The target is a stress-response A/B barrel domain-containing protein from Aspergillus.

Target sequence: MTVVRIETWDFKADVPTASIKEMCDRYLALKKELPFILSFTGGLSWEMFEDSRQRVVFVIEFENQDDLNRYIDDPTHVALEMNMGSDAVTEGVRNNQYTNGFWG

Starting nanobody, numbered sequentially: EVQLVESGGGLVQPGGSLRLSCAASGYTLSIYNIGWYRQAPGKGREFVAAITVSGGTDYADSVKGRFTISRDNSKNTVYLQMNSLRAEDTAVYYCAALERGSVAFPYWGQGTQVTVSS

Predicted complex (target, then binder):
Amino acid sequence: MTVVRIETWDFKADVPTASIKEMCDRYLALKKELPFILSFTGGLSWEMFEDSRQRVVFVIEFENQDDLNRYIDDPTHVALEMNMGSDAVTEGVRNNQYTNGFWG
Amino acid sequence: EVQLVESGGGLVQPGGSLRLSCAASGYTLSIYNIGWYRQAPGKGREFVAAITVSGGTDYADSVKGRFTISRDNSKNTVYLQMNSLRAEDTAVYYCAALERGSVAFPYWGQGTQVTVSS
Repeated sequence: MTVVRIETWDFKADVPTASIKEMCDRYLALKKELPFILSFTGGLSWEMFEDSRQRVVFVIEFENQDDLNRYIDDPTHVALEMNMGSDAVTEGVRNNQYTNGFWG
Repeated sequence: EVQLVESGGGLVQPGGSLRLSCAASGYTLSIYNIGWYRQAPGKGREFVAAITVSGGTDYADSVKGRFTISRDNSKNTVYLQMNSLRAEDTAVYYCAALERGSVAFPYWGQGTQVTVSS
């Protein structure tokens, strides 16, 4: 069964939307760098926040947990993650993982 | 408390070399992913180089072939060797540390100034 990782990234209000788009484009391009990734999609959330943070959600699919761990430890991914993290609202950055087919 | 201290910055002529160090007190850097970033006056922060817990490395295109990131776990230190320096490399350089798999804020140092001028 495949494994899905959902990443939520809230960017600080003072981060320009163009900068967010640029970071997200580089993040999505990881699919090309890491061919073991089955699917890598994402988009700007429709959620509106009082503090004007902008939320982006990524949905990433792997064949198995070993490939998820390869992604977690990849230096290109880590470099992008650390850069995005400096512009992020900490309590709004979350990862959730699950195995597809839980329901049978 | 985790503190990162950058050192090794200074004034250097174009074409010269510097080696930056990132050291920590209060924790072991070997369990962290480490990145170098830089910020010139009036510009945003720019990624320079990263080294992961497993030793994988990545570089910004603007520094590939000139800069080398390395880790010496016995000295609890990460280095950035900067060769063939150019005026556009002038910036404050920061190191940052992030636990493997974490989505929390990276820990940041206070920065070290690198100035490339004739």

All structures and changes in binding described here are computed predictions rather than measurements.

The first step mutates the binder from S to V at position 102, where the CDR3 serine only grazes target E81. The variant is expected to be a weaker binder, so the starting design remains the incumbent. No reliable bound arrangement emerges, and so faint a contact does not explain the loss.

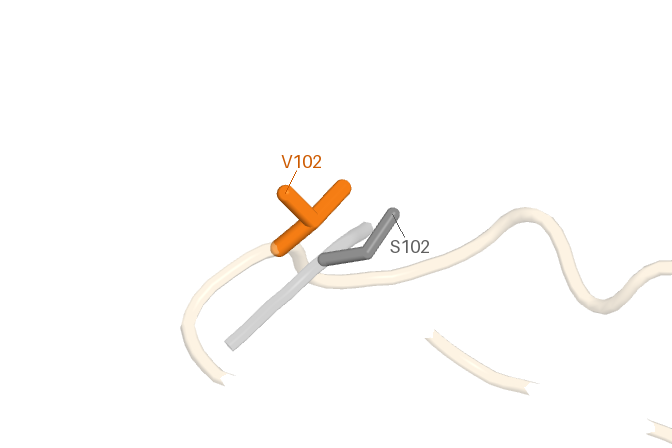
S to V at position 102, old side chain gray and new orange, with no target residue (otherwise blue) near enough to draw. Throughout, dashed lines are the polar contacts of just the one model drawn; the description keeps to bonds found in a majority of the models.

Step two combines N to Y at position 33 with F to P at position 105. In CDR1, N33 rests on target V78; in CDR3, F105 covers target G85, A88, V89 and T90. The pair is predicted to impair binding greatly. The complex becomes uncertain, perhaps because tyrosine is too bulky beside V78.

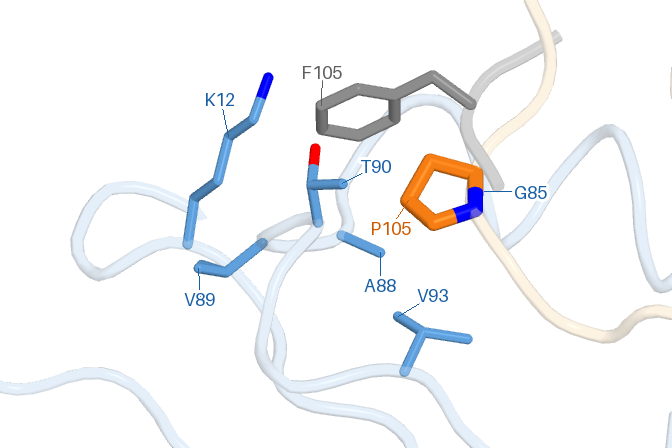
F to P at position 105, with target G85, A88, V89 and T90.

Step three makes A to D at position 50 and L to M at position 98. A50, in CDR2, meets target A79, while L98, in CDR3, lies against target E81 and M82. A much weaker binder is expected, with no dependable placement. Burying a charge against alanine could be costly, though neither mutation is tested alone.

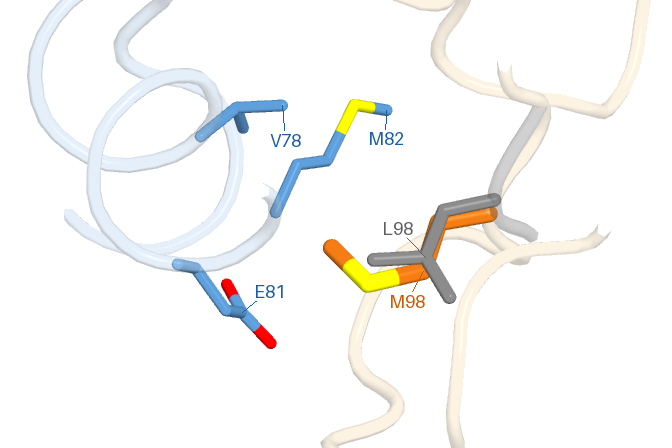
L to M at position 98, with target V78, E81 and M82.

Step four changes L to I at position 29, a CDR1 site without lasting target contact. Predicted binding is essentially unchanged, and the incumbent stays. Isoleucine likewise remains out of the interface.

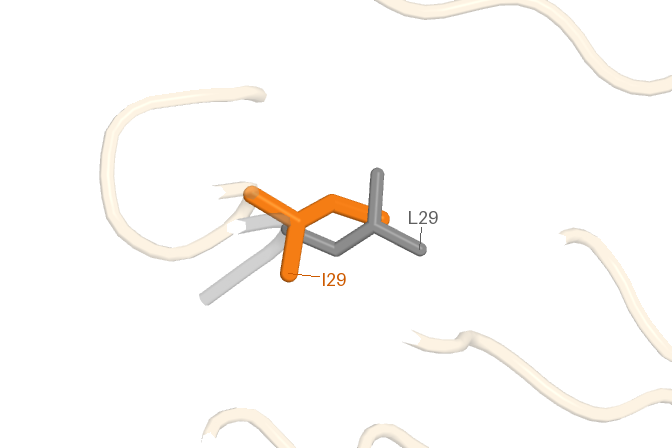
L to I at position 29, with no target residue in range.

Step five pairs G to R at position 35 with A to V at position 50. G35, in CDR1, brushes target M82, and A50 sits on target A79. These mutations are predicted to impair binding severely. No clear docking remains; plausibly, the target helix leaves too little room for the added bulk.

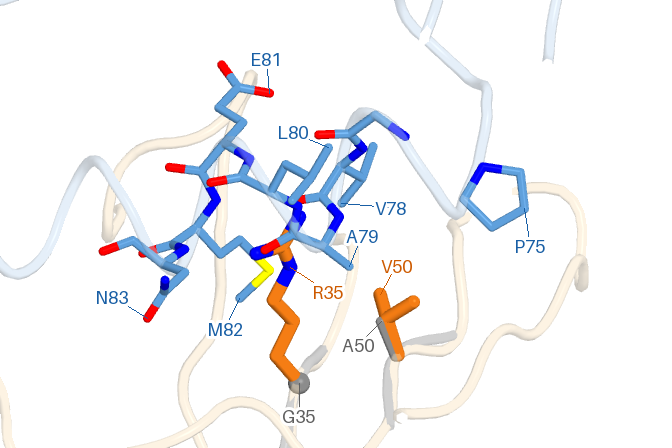
G to R at position 35 and A to V at position 50, overlaid on the incumbent's pose near target V78, A79 and M82.

Step six introduces D to S at position 58, R to L at position 100 and S to E at position 102. D58, in CDR2, contacts target P75 and T76; R100, in CDR3, forms a salt bridge with target D73; S102 skims target E81. The result is expected to be a far weaker binder. Its placement is unresolved, but removing a positive charge and adding a negative one near target acids may contribute.

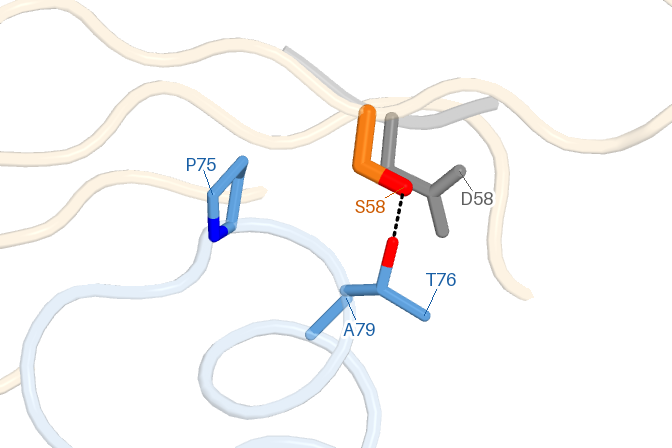
D to S at position 58, with target P75, T76 and A79.

Step seven tries D to E at position 58 and R to G at position 100, again altering the partners of target P75, T76 and D73. The combination is predicted to impair binding. No trustworthy complex results, although glycine clearly cannot replace arginine's side-chain contacts and may loosen the loop.

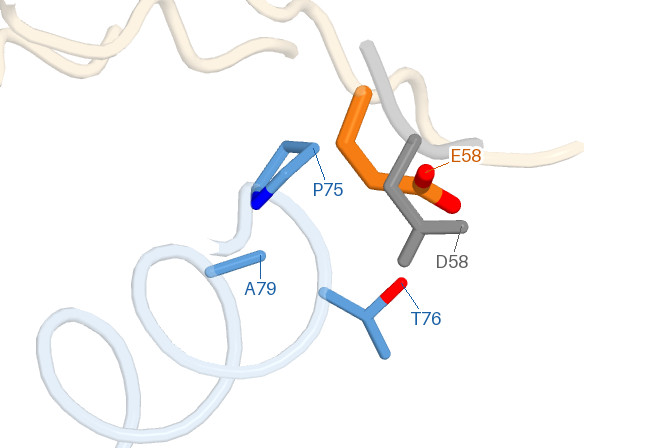
D to E at position 58, with target P75, T76 and A79.

Step eight makes T to K at position 57, D to F at position 58 and R to V at position 100. T57 lightly touches target P75, D58 rests on it, and R100 pairs with target D73. A much weaker binder is expected. The docking is uncertain, and losing a polar partner for D73 is only one possible cause.

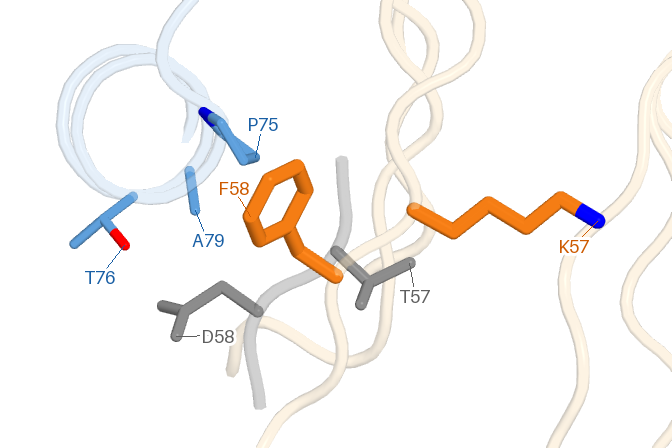
T to K at position 57 and D to F at position 58, with target P75, T76 and A79.

Step nine changes S to T at position 54, in CDR2 at the fringe of target D73, and L to E at position 98, against target E81 and M82. Predicted binding holds level, so neither is kept. Binder E98 still meets M82 but approaches the like-charged E81, and binder F105 loses target G85. The contacts do not explain this tolerance.

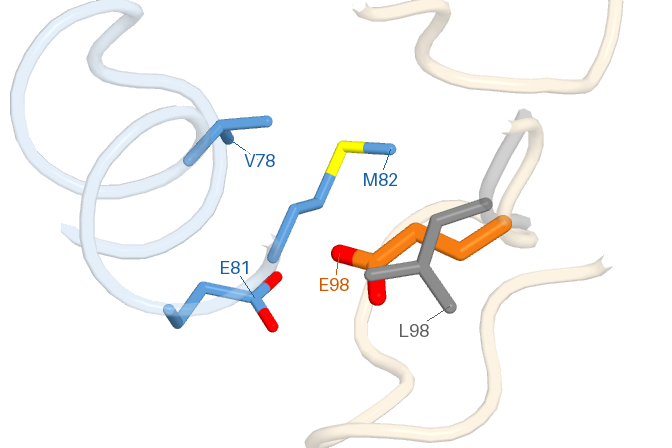
L to E at position 98, with target V78, E81 and M82.

Step ten combines N to Q at position 33, beside target V78, with F to P at position 105, whose ring spans target G85 and A88 through T90. The pair is predicted to improve binding and becomes the incumbent. Q33 keeps V78 and hydrogen-bonds to target D73 and the I72 backbone, while P105 retains only T90. Binder T52 and S54 also gain contacts with D73. Step two differs only at position 33, so glutamine suits this site far better than tyrosine, probably by offering polar reach without a ring.

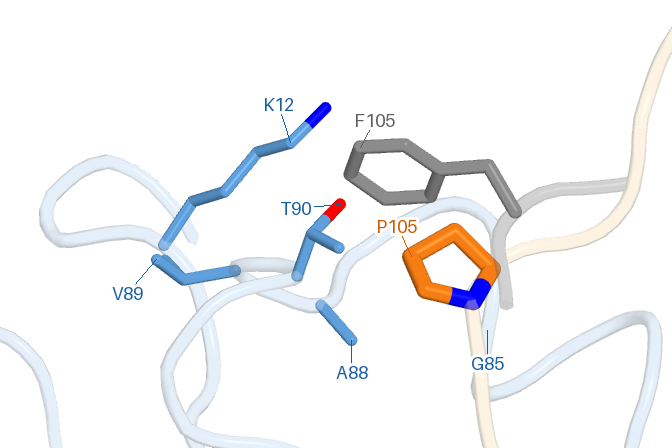
F to P at position 105, with target G85, A88, V89 and T90.

Step eleven makes I to V at position 34 and S to P at position 102. I34, in CDR1, grazes target M82, and S102 skims target R5, E81 and N95. This is expected to be a weaker binder. Those light contacts persist, but binder R100 loses a hydrogen bond to target N69, possibly because proline constrains CDR3.

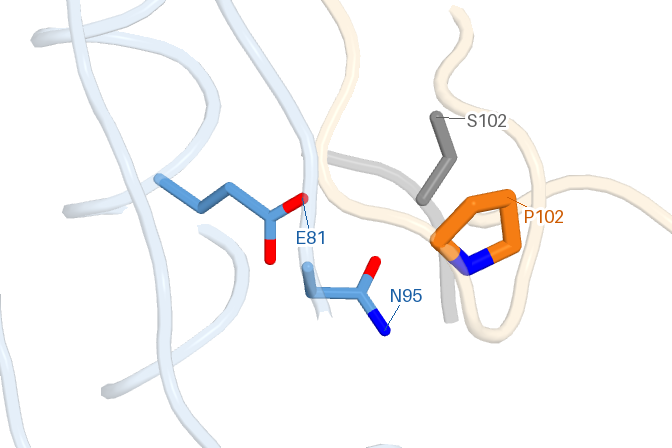
S to P at position 102, with target E81 and N95.

Step twelve changes P to L at position 106, where CDR3 rests on target M82 and G85. The mutation is predicted to improve binding and is carried forward. Leucine keeps both contacts, and binder A104 gains target V93, although binder Q33, T52 and S54 lose interactions with target D73. Releasing proline's constraint may let the loop settle against the target strand.

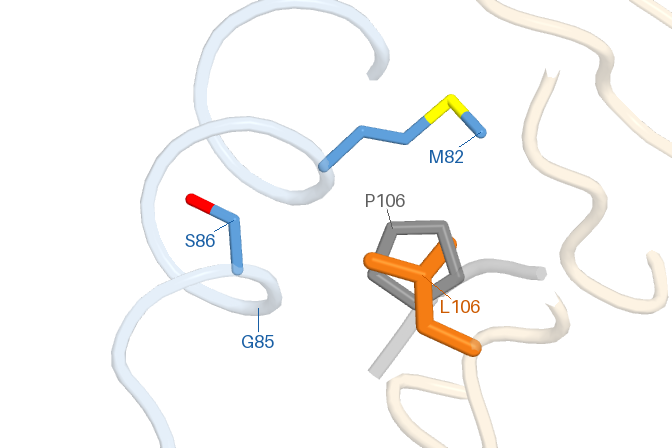
P to L at position 106, with target M82, G85 and S86.

Step thirteen returns to S to V at position 102, on the margin of target R5, E81 and N95. No appreciable change in binding is predicted, and serine stays. Valine makes the same glancing contacts; the contrast with step one suggests that its effect depends on the surrounding sequence.

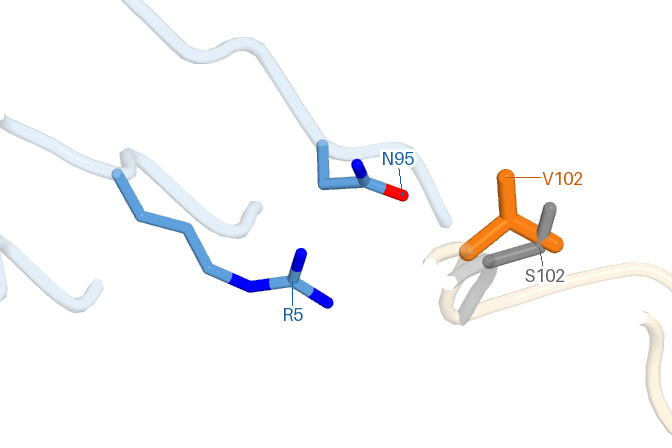
S to V at position 102, with target R5 and N95.

Step fourteen pairs Q to T at position 33 with L to F at position 106. Q33 bonds to the target I72 backbone and touches V78, while L106 contacts target M82 and G85. A far weaker binder is expected. Without a credible complex, threonine's shorter reach and phenylalanine's bulk both remain possible causes.

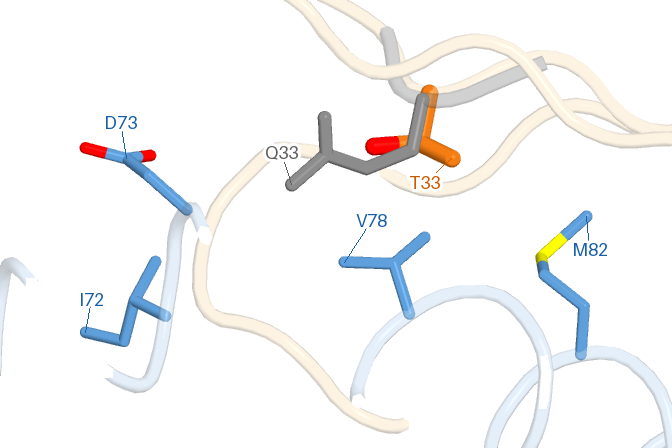
Q to T at position 33, with target I72, D73, V78 and M82.

Step fifteen makes G to S at position 35, just touching target M82, and R to H at position 100, where arginine engages target N69, I72 and D73. Together they are predicted to impair binding sharply. S35 now presses on M82, which binder Y37 loses, and H100 keeps only I72. Backbone hydrogen bonds from binder G101 and V103 to target R5 and N95 also vanish. Crowding at M82 or a poorly anchored CDR3 could be responsible.

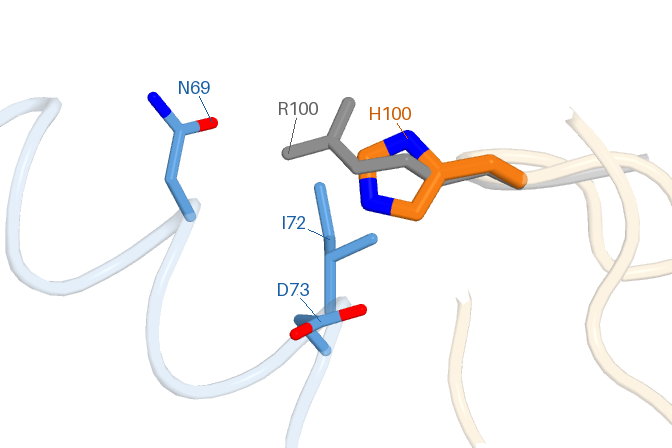
R to H at position 100, with target N69, I72 and D73.

Step sixteen introduces Q to D at position 33, R to Q at position 100 and S to V at position 102. Q33 contacts target I72 and V78, R100 holds target N69, I72 and D73, and S102 is peripheral. The variant is expected to be a stronger binder and becomes the incumbent. Q100 lies against I72 and hydrogen-bonds to D73, which also gains bonds from binder T52 and S54. D33 keeps V78 despite nearby like charges on target D73 and E81, and V102 stays peripheral. The new hydrogen bonds may outweigh the lost salt bridge, but no single mutation can take the credit.

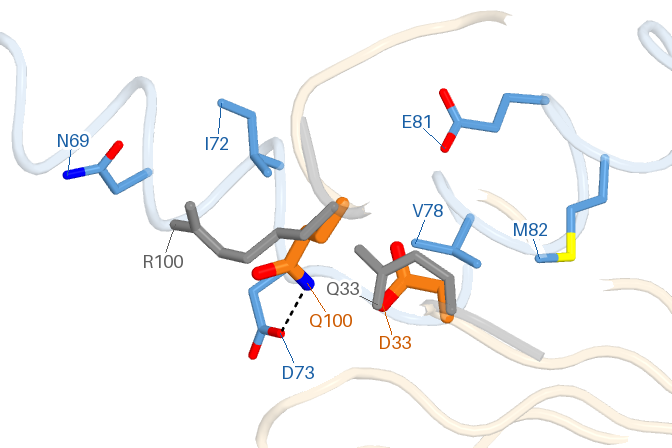
Q to D at position 33 and R to Q at position 100, with target I72, D73, V78 and E81.

Step seventeen tests L to F at position 106 alone, over target M82 and G85. It is predicted to impair binding greatly. The ring keeps those partners, and binder D58 and L98 gain contacts, but binder S54, G101 and V103 lose interactions with target D73, R5 and E7, respectively. Accommodating the ring in this loop may displace other parts of the interface.

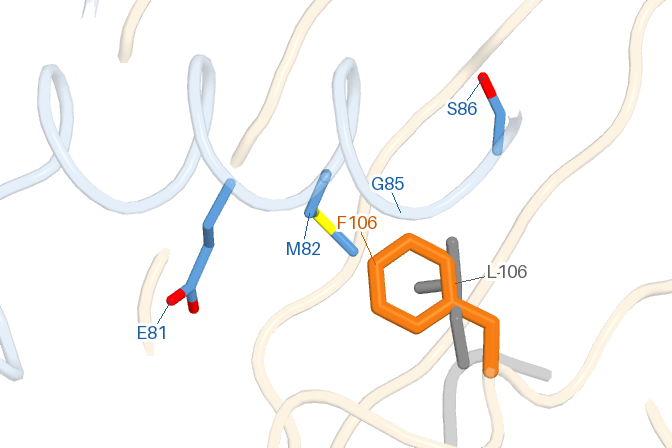
L to F at position 106, with target E81, M82, G85 and S86.

Step eighteen changes I to M at position 34, brushing target M82, and D to N at position 58, against target P75. Binding is expected to stay about the same, and the incumbent stands. M34 remains marginal, while N58 keeps P75 and adds target A79, suggesting that charge here is dispensable.

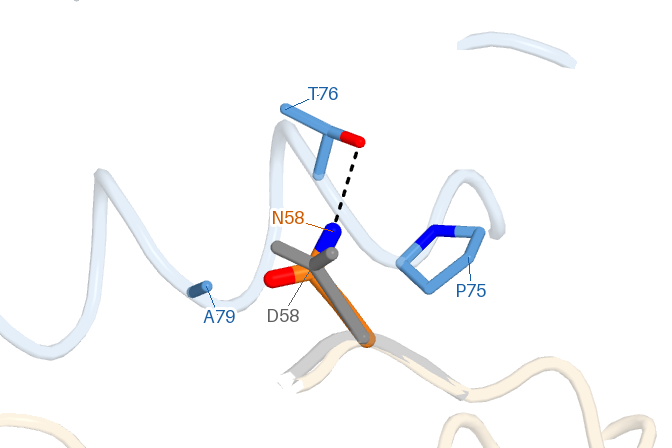
D to N at position 58, with target P75, T76 and A79.

Step nineteen combines P to L at position 105, at the edge of target T90, with L to F at position 106, on target M82 and G85. The pair is predicted to improve binding and is kept. L105 only grazes target E91, but F106 adds target W9, E81 and V93. Binder Q100 gains hydrogen bonds to target E81 and the I72 backbone, though binder Y37 loses its bond to target N83 and binder A50 leaves target A79. Only position 105 differs from step seventeen, so replacing that proline probably frees the loop to seat the ring.

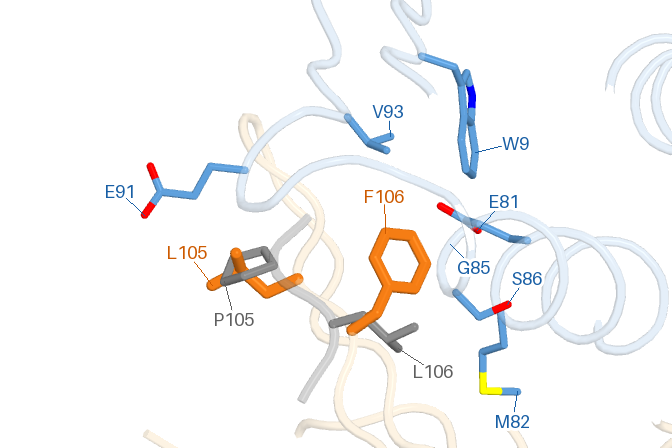
P to L at position 105 and L to F at position 106, with target W9, E81, M82, E91 and V93.

This design is the best overall and is expected to be a far stronger binder than the start. It carries D33, Q100, V102, L105 and F106.

Final sequence: EVQLVESGGGLVQPGGSLRLSCAASGYTLSIYDIGWYRQAPGKGREFVAAITVSGGTDYADSVKGRFTISRDNSKNTVYLQMNSLRAEDTAVYYCAALEQGVVALFYWGQGTQVTVSS

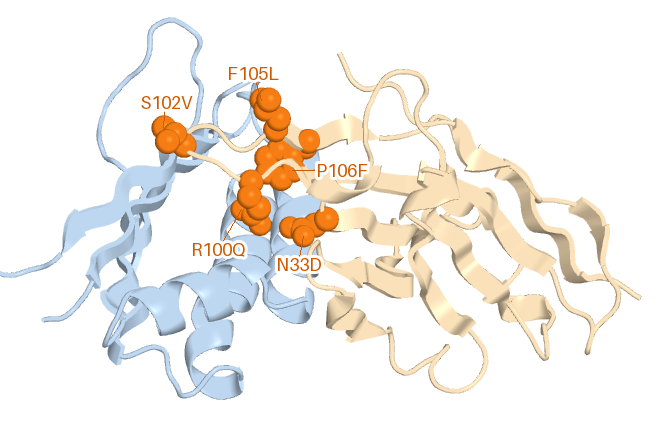
The final complex, target pale blue and binder pale orange, with side chains that differ from the start as orange spheres.

The predictions favor a binder that covers the target helix around V78, A79 and M82 with Y37, F47 and L98, while framework R45 and W108 meet target S86. Around target I72 and D73, they favor hydrogen-bonding side chains such as binder T52, S54 and Q100; a salt bridge is optional. In CDR3, the backbone at positions 101, 102 and 104 bonds to the target strand at N95 and V93. Binder position 106 does best with a large hydrophobic side chain, ideally phenylalanine reaching target W9 and V93, provided position 105 is leucine rather than proline.

The predictions disfavor tyrosine at binder position 33. On the weaker evidence of combined mutations, they also favor keeping positions 35 and 50 small, using aspartate or asparagine at 58, and avoiding proline at 102 and glycine, histidine or aliphatic side chains at 100.